Scientist: What surface does our 85-residue minibinder cover on this TIGR02444 family protein from Larsenimonas?

Target, possibly a single domain: MTDHSTQLWHYALRLYAKDGVQALCLDLQENAGLDVCELLWLCWLDQQGLTLNNDWEAALAGVRRWQHDMTLPLRRCRQALKGTAAHSPLAHGIREQLKVDELDSEREALTRLDALKAQENAVRRKAHGESLETSLARWAPGLSLDSRRLVARTLAQIQPHAEPGTS

Starting binder: MSDSFDSDDFSSFFSDYFFKDISSSDSFDPDDSSSDLAILAAILKMLAKILDSLKSSSDDSSLEEFRSRLKIVLSELKELLEESD

A model of the two together, with the target as the first chain:
């Protein structure tokens, strides 16, 4: 067990490349205000038989501050520059660099999220009957029951085999 | 092993997947050049605030590289604003 950020990072890339996952994540981000990095992290925990513990919200405060201070403002800069970039080559180059910076801030967020599984107050083993849907219910209580079920079914069904060359 | 998506391909791969879905859906007609200056000024303020958030001392080389890239973006944005004057 050499590099936790590498394991979650590789998982996130594989999951995000599956058909339907990008559209679902973008919809949740834009229409429900949910953080895609946190969602991918929940899927990763579920795959390992883990889930949120009692103090998960306090444990997320540092990651959420990073996203608020870095990722979200970078995303807004990128989005705001879209029109100007369509007719200014210099603005286009700036916007391309902002895309890189936004993704690097999300990679940092995933690194910080992966470290949280070592905190017993934030992450625990799943009990019998707990699923990704259970994690979603605690994490995003504003999602309707039908939405939580659809998200859980979609992400669980198309999660990459973590070990296709391993099994 | 050499097929890993480390830092070399990270931004290119995710960026194309993530941003292509959003931007290819809607190409907006940029019909107001005067609002470009206001948008660029707002982006400049946001970038300065982001750099302020990174001001605390850090020995993390990935955060230092990130900070350096943002300073370059800020400098290019300032140059664009000055040329638009």
């Amino acid at each position: 067990m050499t590099d936790h950020s590498t394991q979650l990072w590789h998982y996130a890339l594989r999951l995000y490349a599956k058909d339907g996952v990008q559209a679902l994540c973008l919809d949740l981000q834009e229409n429900a205000g949910l953080d895609v990095c946190e969602l991918l992290w929940l899927c990763w925990l579920d795959q390992q038989g883990l889930t949120l513990n009692n103090d998960w919200e306090a444990a997320l405060a540092g990651v959420r501050r990073w996203q608020h201070d870095m990722t979200l403002p970078l995303r807004r800069c990128r989005q705001a520059l879209k029109g100007t970039a369509a007719h200014s080559p210099l603005a286009h180059g700036i916007r391309e660099q902002l895309k890189v910076d936004e993704l690097d801030s999300e990679r940092e967020a995933l690194t910080r999220l992966d470290a949280l599984k070592a905190q017993e107050n934030a992450v625990r083993r799943k009990a019998h009957g707990e699923s990704l849907e259970t994690s979603l219910a605690r994490w995003a209580p504003g999602l309707s029951l039908d939405s939580r079920r659809l998200v859980a079914r979609t992400l669980a069904q198309i999660q990459p085999h973590a070990e296709p060359g391993t099994s | 092993m050499s097929d890993s998506f480390d830092s070399d391909d990270f931004s290119s791969f995710f960026s194309d997947y993530f941003f292509k879905d959003i931007s290819s859906s809607d190409s907006f007609d940029p019909d107001d050049s005067s609002s470009d200056l206001a948008i660029l000024a707002a982006i400049l303020k946001m970038l300065a605030k982001i750099l302020d958030s990174l001001k605390s001392s850090s020995d993390d080389s990935s955060l230092e590289e990130f900070r350096s890239r943002l300073k370059i973006v800020l400098s290019e944005l300032k140059e664009l604003l000055e040329e638009s004057d």

Colleague: A largely helical surface, where hydrophobic target residues such as Trp66, Met70, Ile94 and Leu103 lie among charged ones. All structures and binding effects here are computed, so they are plausible guesses rather than measurements.

Scientist: Each round mutates the working design, the best binder so far. Is F10R/L54F an upgrade or a downgrade?

Colleague: A predicted downgrade. The pose shifts. In binder helix 1, Arg10 loses phenylalanine's contact with target Trp9 and nears the like-charged Arg107. In helix 3, Phe54 keeps target Met70 but loses Trp66. Either mutation could be responsible.

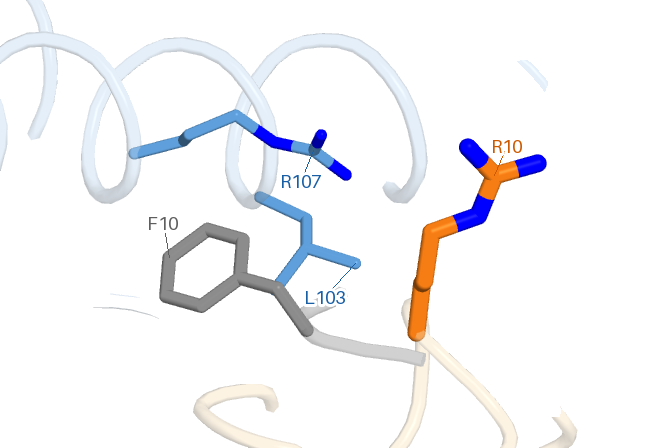
F10R near target Leu103 and Arg107, with the old side chain gray, the new orange and target residues blue. Only one of the repeated predictions is pictured each time, with dashes for its possible hydrogen bonds; a bond that most other predictions lack is treated as absent in the text.

Scientist: I'm tempted to drop F5Y/F19I/F28W/L54F. Would I miss a better binder?

Colleague: No, predicted binding declines. In a shifted pose, binder Ile19 in helix 2 keeps target Arg78 but loses Lys99 and Glu102, while binder loop residues Tyr5 and Trp28 make no lasting contact. Binder Phe54 again loses target Trp66, suggesting that leucine fits better, though L54F is not isolated.

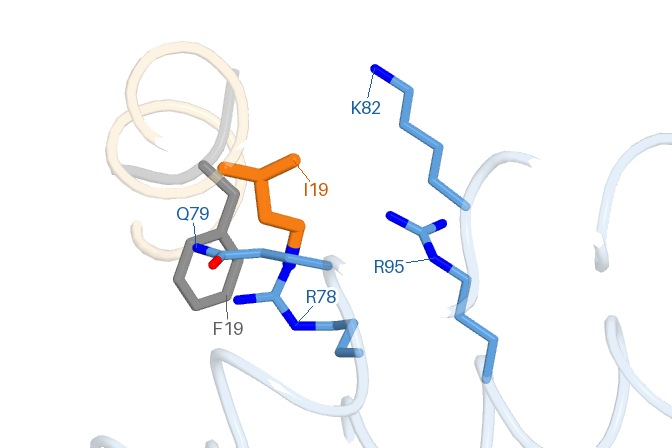
F19I with target Arg78, Gln79, Lys82 and Arg95.

Scientist: Might F19W/S23D bind more poorly?

Colleague: No, binding should be similar. The binder's larger Trp19 adds target Val100 and Leu103 and a hydrogen bond to Glu102. Binder Asp23, replacing an uninvolved serine, forms salt bridges with target Arg78 and Arg95. Binder Ile22 loses target Leu26, but the contacts don't explain why the gains bring no benefit.

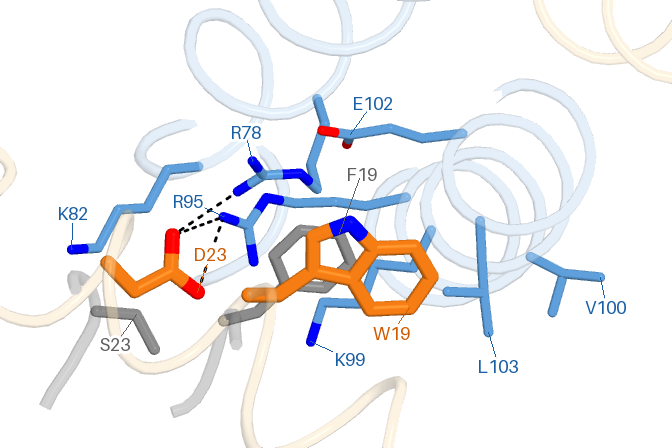
F19W/S23D with target Arg78, Arg95, Val100, Glu102 and Leu103.

Scientist: Is F14M/F19L/I22Y/L63Y a step up or down?

Colleague: Down, in the predictions. Binder loop residue Met14 keeps target Tyr16 but loses Trp9, Leu13 and Leu103, while binder Leu19 retains its neighbours. Binder Tyr22 adds target Glu30, and Tyr63 in helix 4 trades target Glu108 for a hydrogen bond to Arg112. Lost hydrophobic packing may contribute.

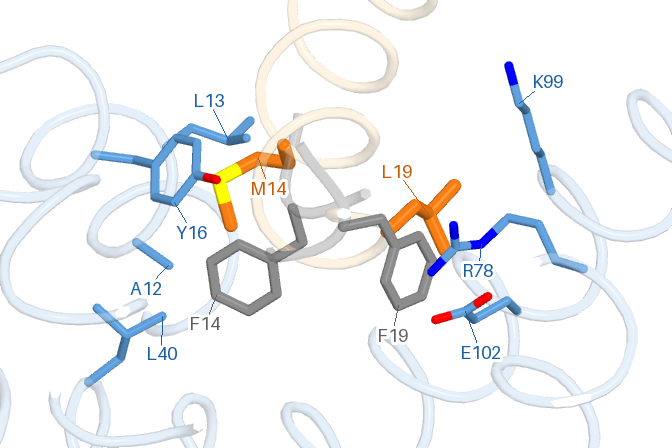
F19L and F14M with target Leu13, Tyr16, Arg78, Lys99 and Glu102.

Scientist: Would discarding S11M/Y17M cost us a better binder?

Colleague: No, it is expected to bind about the same. Binder Met11 rests against target Val100 and Leu103, where serine only grazes Leu103. Binder Met17 exchanges target Gln22 for Tyr16 and Val36. The extra hydrophobic contact brings no evident advantage.

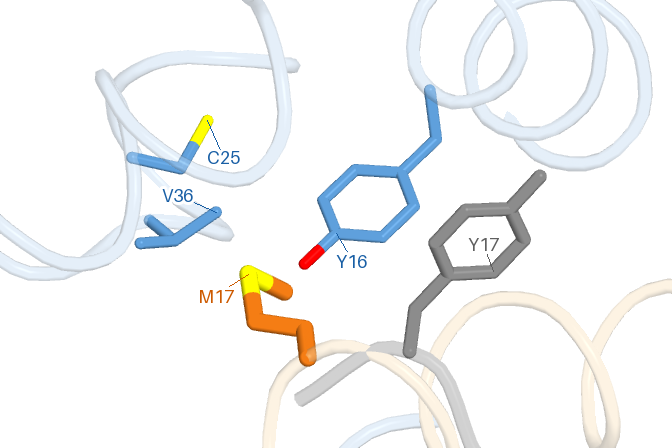
Y17M with target Tyr16, Cys25 and Val36.

Scientist: Should we expect weaker binding from D36E/E79K?

Colleague: No, it is predicted to bind better and becomes the working design. In binder helix 3, Glu36 still touches target Thr84 and hydrogen-bonds to His87, but loses aspartate's hydrogen bond to Thr84. In helix 4, Lys79 reaches target Leu90, which glutamate does not. Lysine's long hydrocarbon stem may suit that leucine, but neither mutation is tested alone.

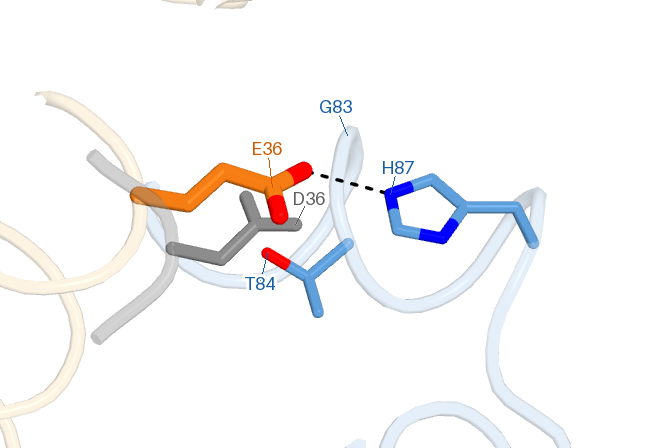
D36E with target Gly83, Thr84 and His87.

Scientist: On that background, is S7D/S15I/S25K/D29T an upgrade or a downgrade?

Colleague: Neither; a predicted sideways move. Previously uninvolved binder positions join in: Asp7 forms a salt bridge with target Arg107, and Ile15 meets target Leu103. Binder Lys25 and Thr29 stay off the interface. The new pairings are chemically sensible but apparently add little.

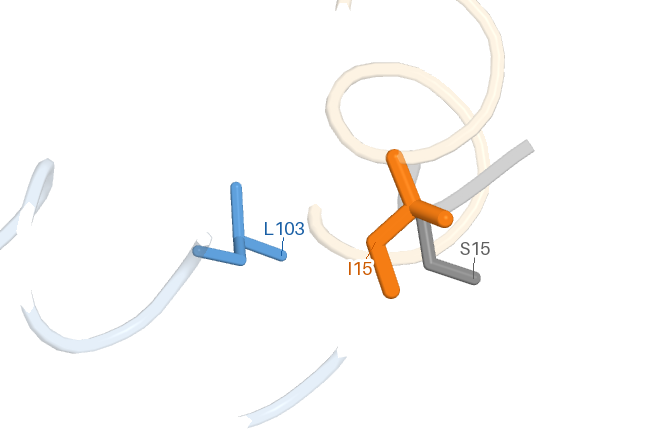
S15I beside target Leu103.

Scientist: If I set aside S24K/V73L, am I missing an improvement?

Colleague: No, modelled binding declines. Binder position 24 remains out of contact. In helix 4, Leu73 keeps target Gln97 and Leu98 and adds Ile94, but the pose shifts and binder Phe18 loses target Tyr16. Perhaps leucine is too bulky for valine's place, though S24K could also matter.

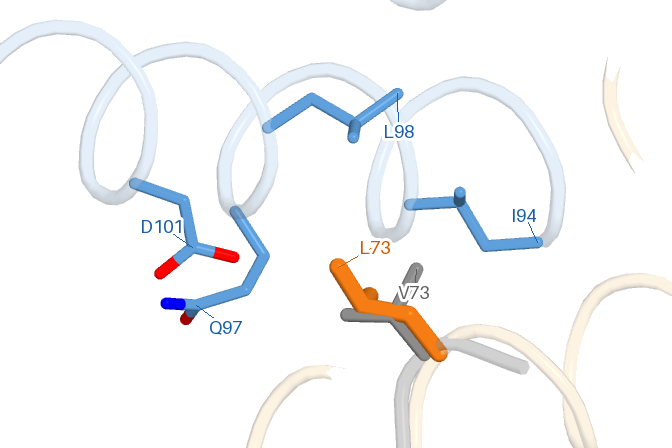
V73L with target Ile94, Gln97, Leu98 and Asp101.

Scientist: Might S11N/F18T/I22Y/E76S weaken binding?

Colleague: No, similar binding is expected. Binder Asn11 meets target Lys99, while binder Thr18 gives up target Tyr16 and just brushes Gln79. Binder Tyr22 finds no stable partner, and Ser76 preserves the contact with target Ile94. The ring at binder position 18 seems dispensable here.

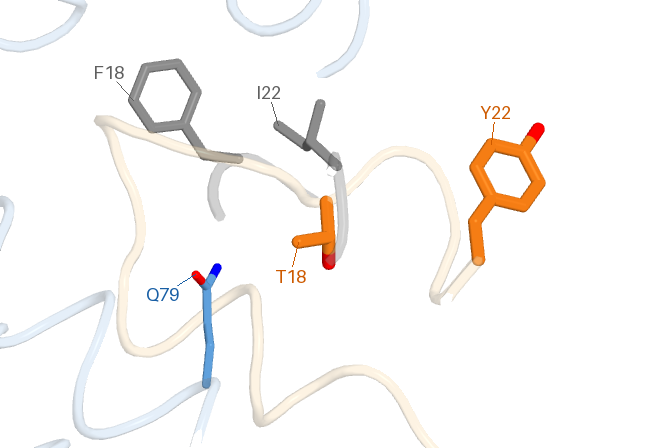
F18T and I22Y with target Gln79.

Scientist: Does D6N/Y17T move binding up or down?

Colleague: Neither, by prediction, although the pose shifts. Binder loop position 6 stays clear of the target, and Thr17 loses only tyrosine's glancing contacts with target Tyr16 and Gln22, so there is probably little to lose.

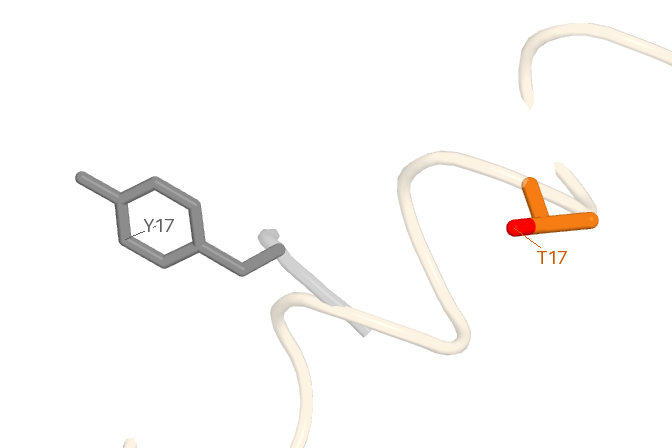
Y17T, with no target residue close enough to draw.

Scientist: I'm tempted to drop F14K/I22L/D32S/F66L. Would I miss a better binder?

Colleague: Yes, keep it; predicted binding improves, making this the working design. Binder Lys14 loses target Leu13, binder Leu22 skims target Arg76, and binder Ser32 stays uninvolved. In helix 4, Leu66 retains target Asp101 but gives up Trp66, Met70, Leu74, Asp104 and Ser105. The pose shifts, bringing binder Phe10 against target Tyr16 and Leu40, and binder Leu63 against target Glu108. Removing bulky rings may let the binder settle better, but no single mutation can take credit.

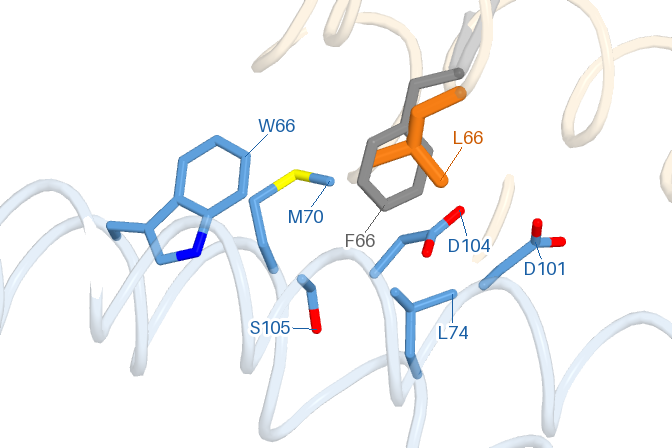
F66L with target Trp66, Met70, Leu74, Asp101, Asp104 and Ser105.

Scientist: Might adding S12T/L47H/L66A/L80M give poorer binding?

Colleague: Yes, far poorer binding is expected, and the variant cannot be placed reliably. In the working design, binder Ser12 grazes target Arg78, Leu47 touches target Cys77, Leu66 meets target Asp101, and Leu80 covers target Leu90, Ala91 and Ile94. Putting polar histidine and small alanine in place of leucines could disrupt the interface or the binder's own fold.

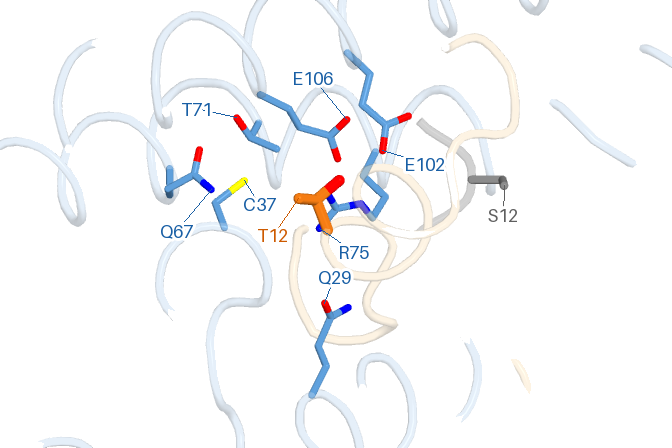
S12T overlaid on the earlier pose, with target residues including Thr71, Arg75, Glu102 and Glu106.

Scientist: Is S4D/S23L an upgrade or a downgrade?

Colleague: Neither, as modelled. Binder loop residue Asp4 gains a salt bridge with target Lys99 but approaches the negative Glu96, while binder Leu23 remains unengaged. The pose shifts, and binder Phe10 loses target Trp9, Leu13 and Tyr16. Gains and losses may cancel.

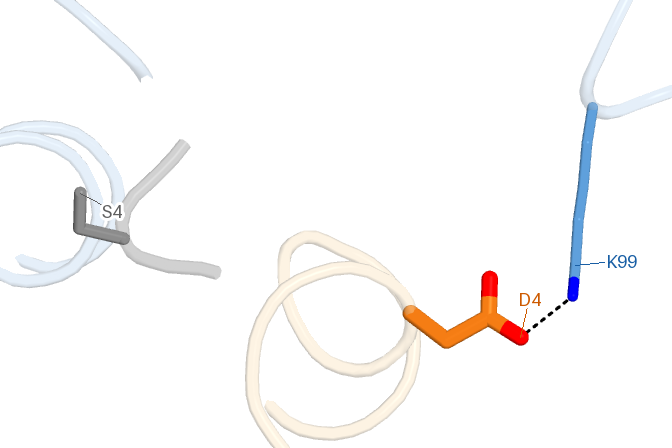
S4D beside target Lys99.

Scientist: Would leaving out F10K/S11N/S34D/E76S forfeit an improvement?

Colleague: No, predicted binding is about the same. In a shifted pose, binder Lys10 abandons phenylalanine's broad target patch, including Trp9, Leu13, Tyr16 and Leu40. Binder Asn11 loses target Leu103 and a backbone hydrogen bond to Arg78. Binder Asp34 stays out of contact, and Ser76 keeps target Ile94. The contacts don't explain why such losses are tolerated.

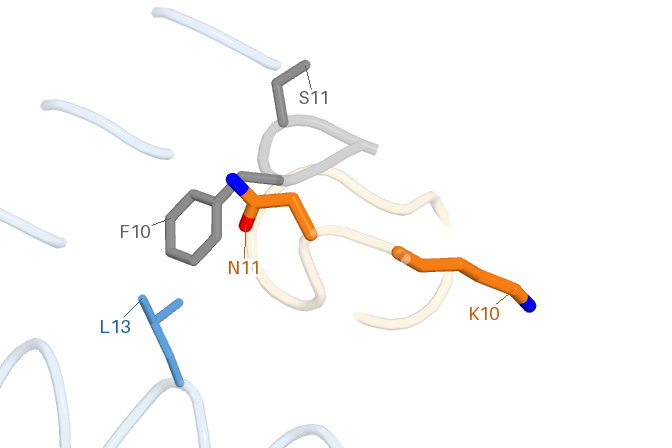
F10K and S11N with target Leu13.

Scientist: Could S15I/R69K bind more poorly?

Colleague: Yes, poorer binding is expected. Binder Ile15 moves from target Arg75 to Gln79 and Ala80. In helix 4, Lys69 keeps the salt bridge to target Asp104 but loses Asp101. The pose shifts too, rearranging contacts near the binder's N-terminus. Arginine's broad charged group may span those aspartates better. S15I is tolerated earlier, but in another background, so R69K is only a suspect.

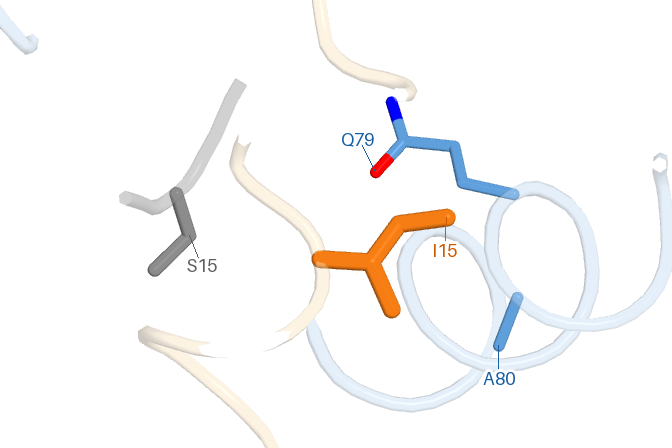
S15I with target Gln79 and Ala80.

Scientist: Which design comes out best overall?

Colleague: The one combining D36E/E79K with F14K/I22L/D32S/F66L. It is predicted to bind far better than the start, with a confidently modelled interface.

Final binder: MSDSFDSDDFSSFKSDYFFKDLSSSDSFDPDSSSSELAILAAILKMLAKILDSLKSSSDDSSLEELRSRLKIVLSELKKLLEESD

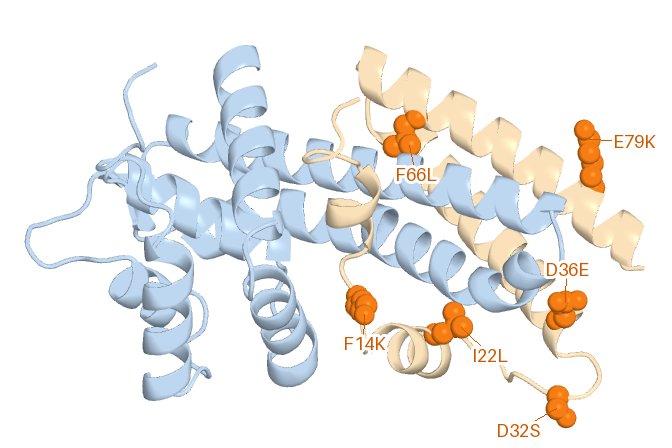
The final complex, with the target pale blue, the binder pale orange and side chains that differ from the start as orange spheres.

Scientist: So what does this target want from a binder?

Colleague: The predictions favor hydrophobic faces on binder helices 3 and 4. The binder's Ile39, Ile43, Met46, Leu47, Ile50 and Leu54 follow the target from Trp66 to Leu81, while binder Val73, Leu77 and Leu80 cover the target from Leu90 to Leu98. Polar partners complete the fit: binder Glu36 for target Thr84 and His87, and binder Arg69 for target Asp101 and Asp104. Binder Phe10 covers a hydrophobic patch but appears replaceable, and extra contacts around helices 1 and 2 bring little.

They also favor keeping binder Leu66, and argue against larger side chains at 54 and 73, lysine at 69, and replacing the leucines at 47, 66 and 80 together. Each caution is an inference from mutations made in combination.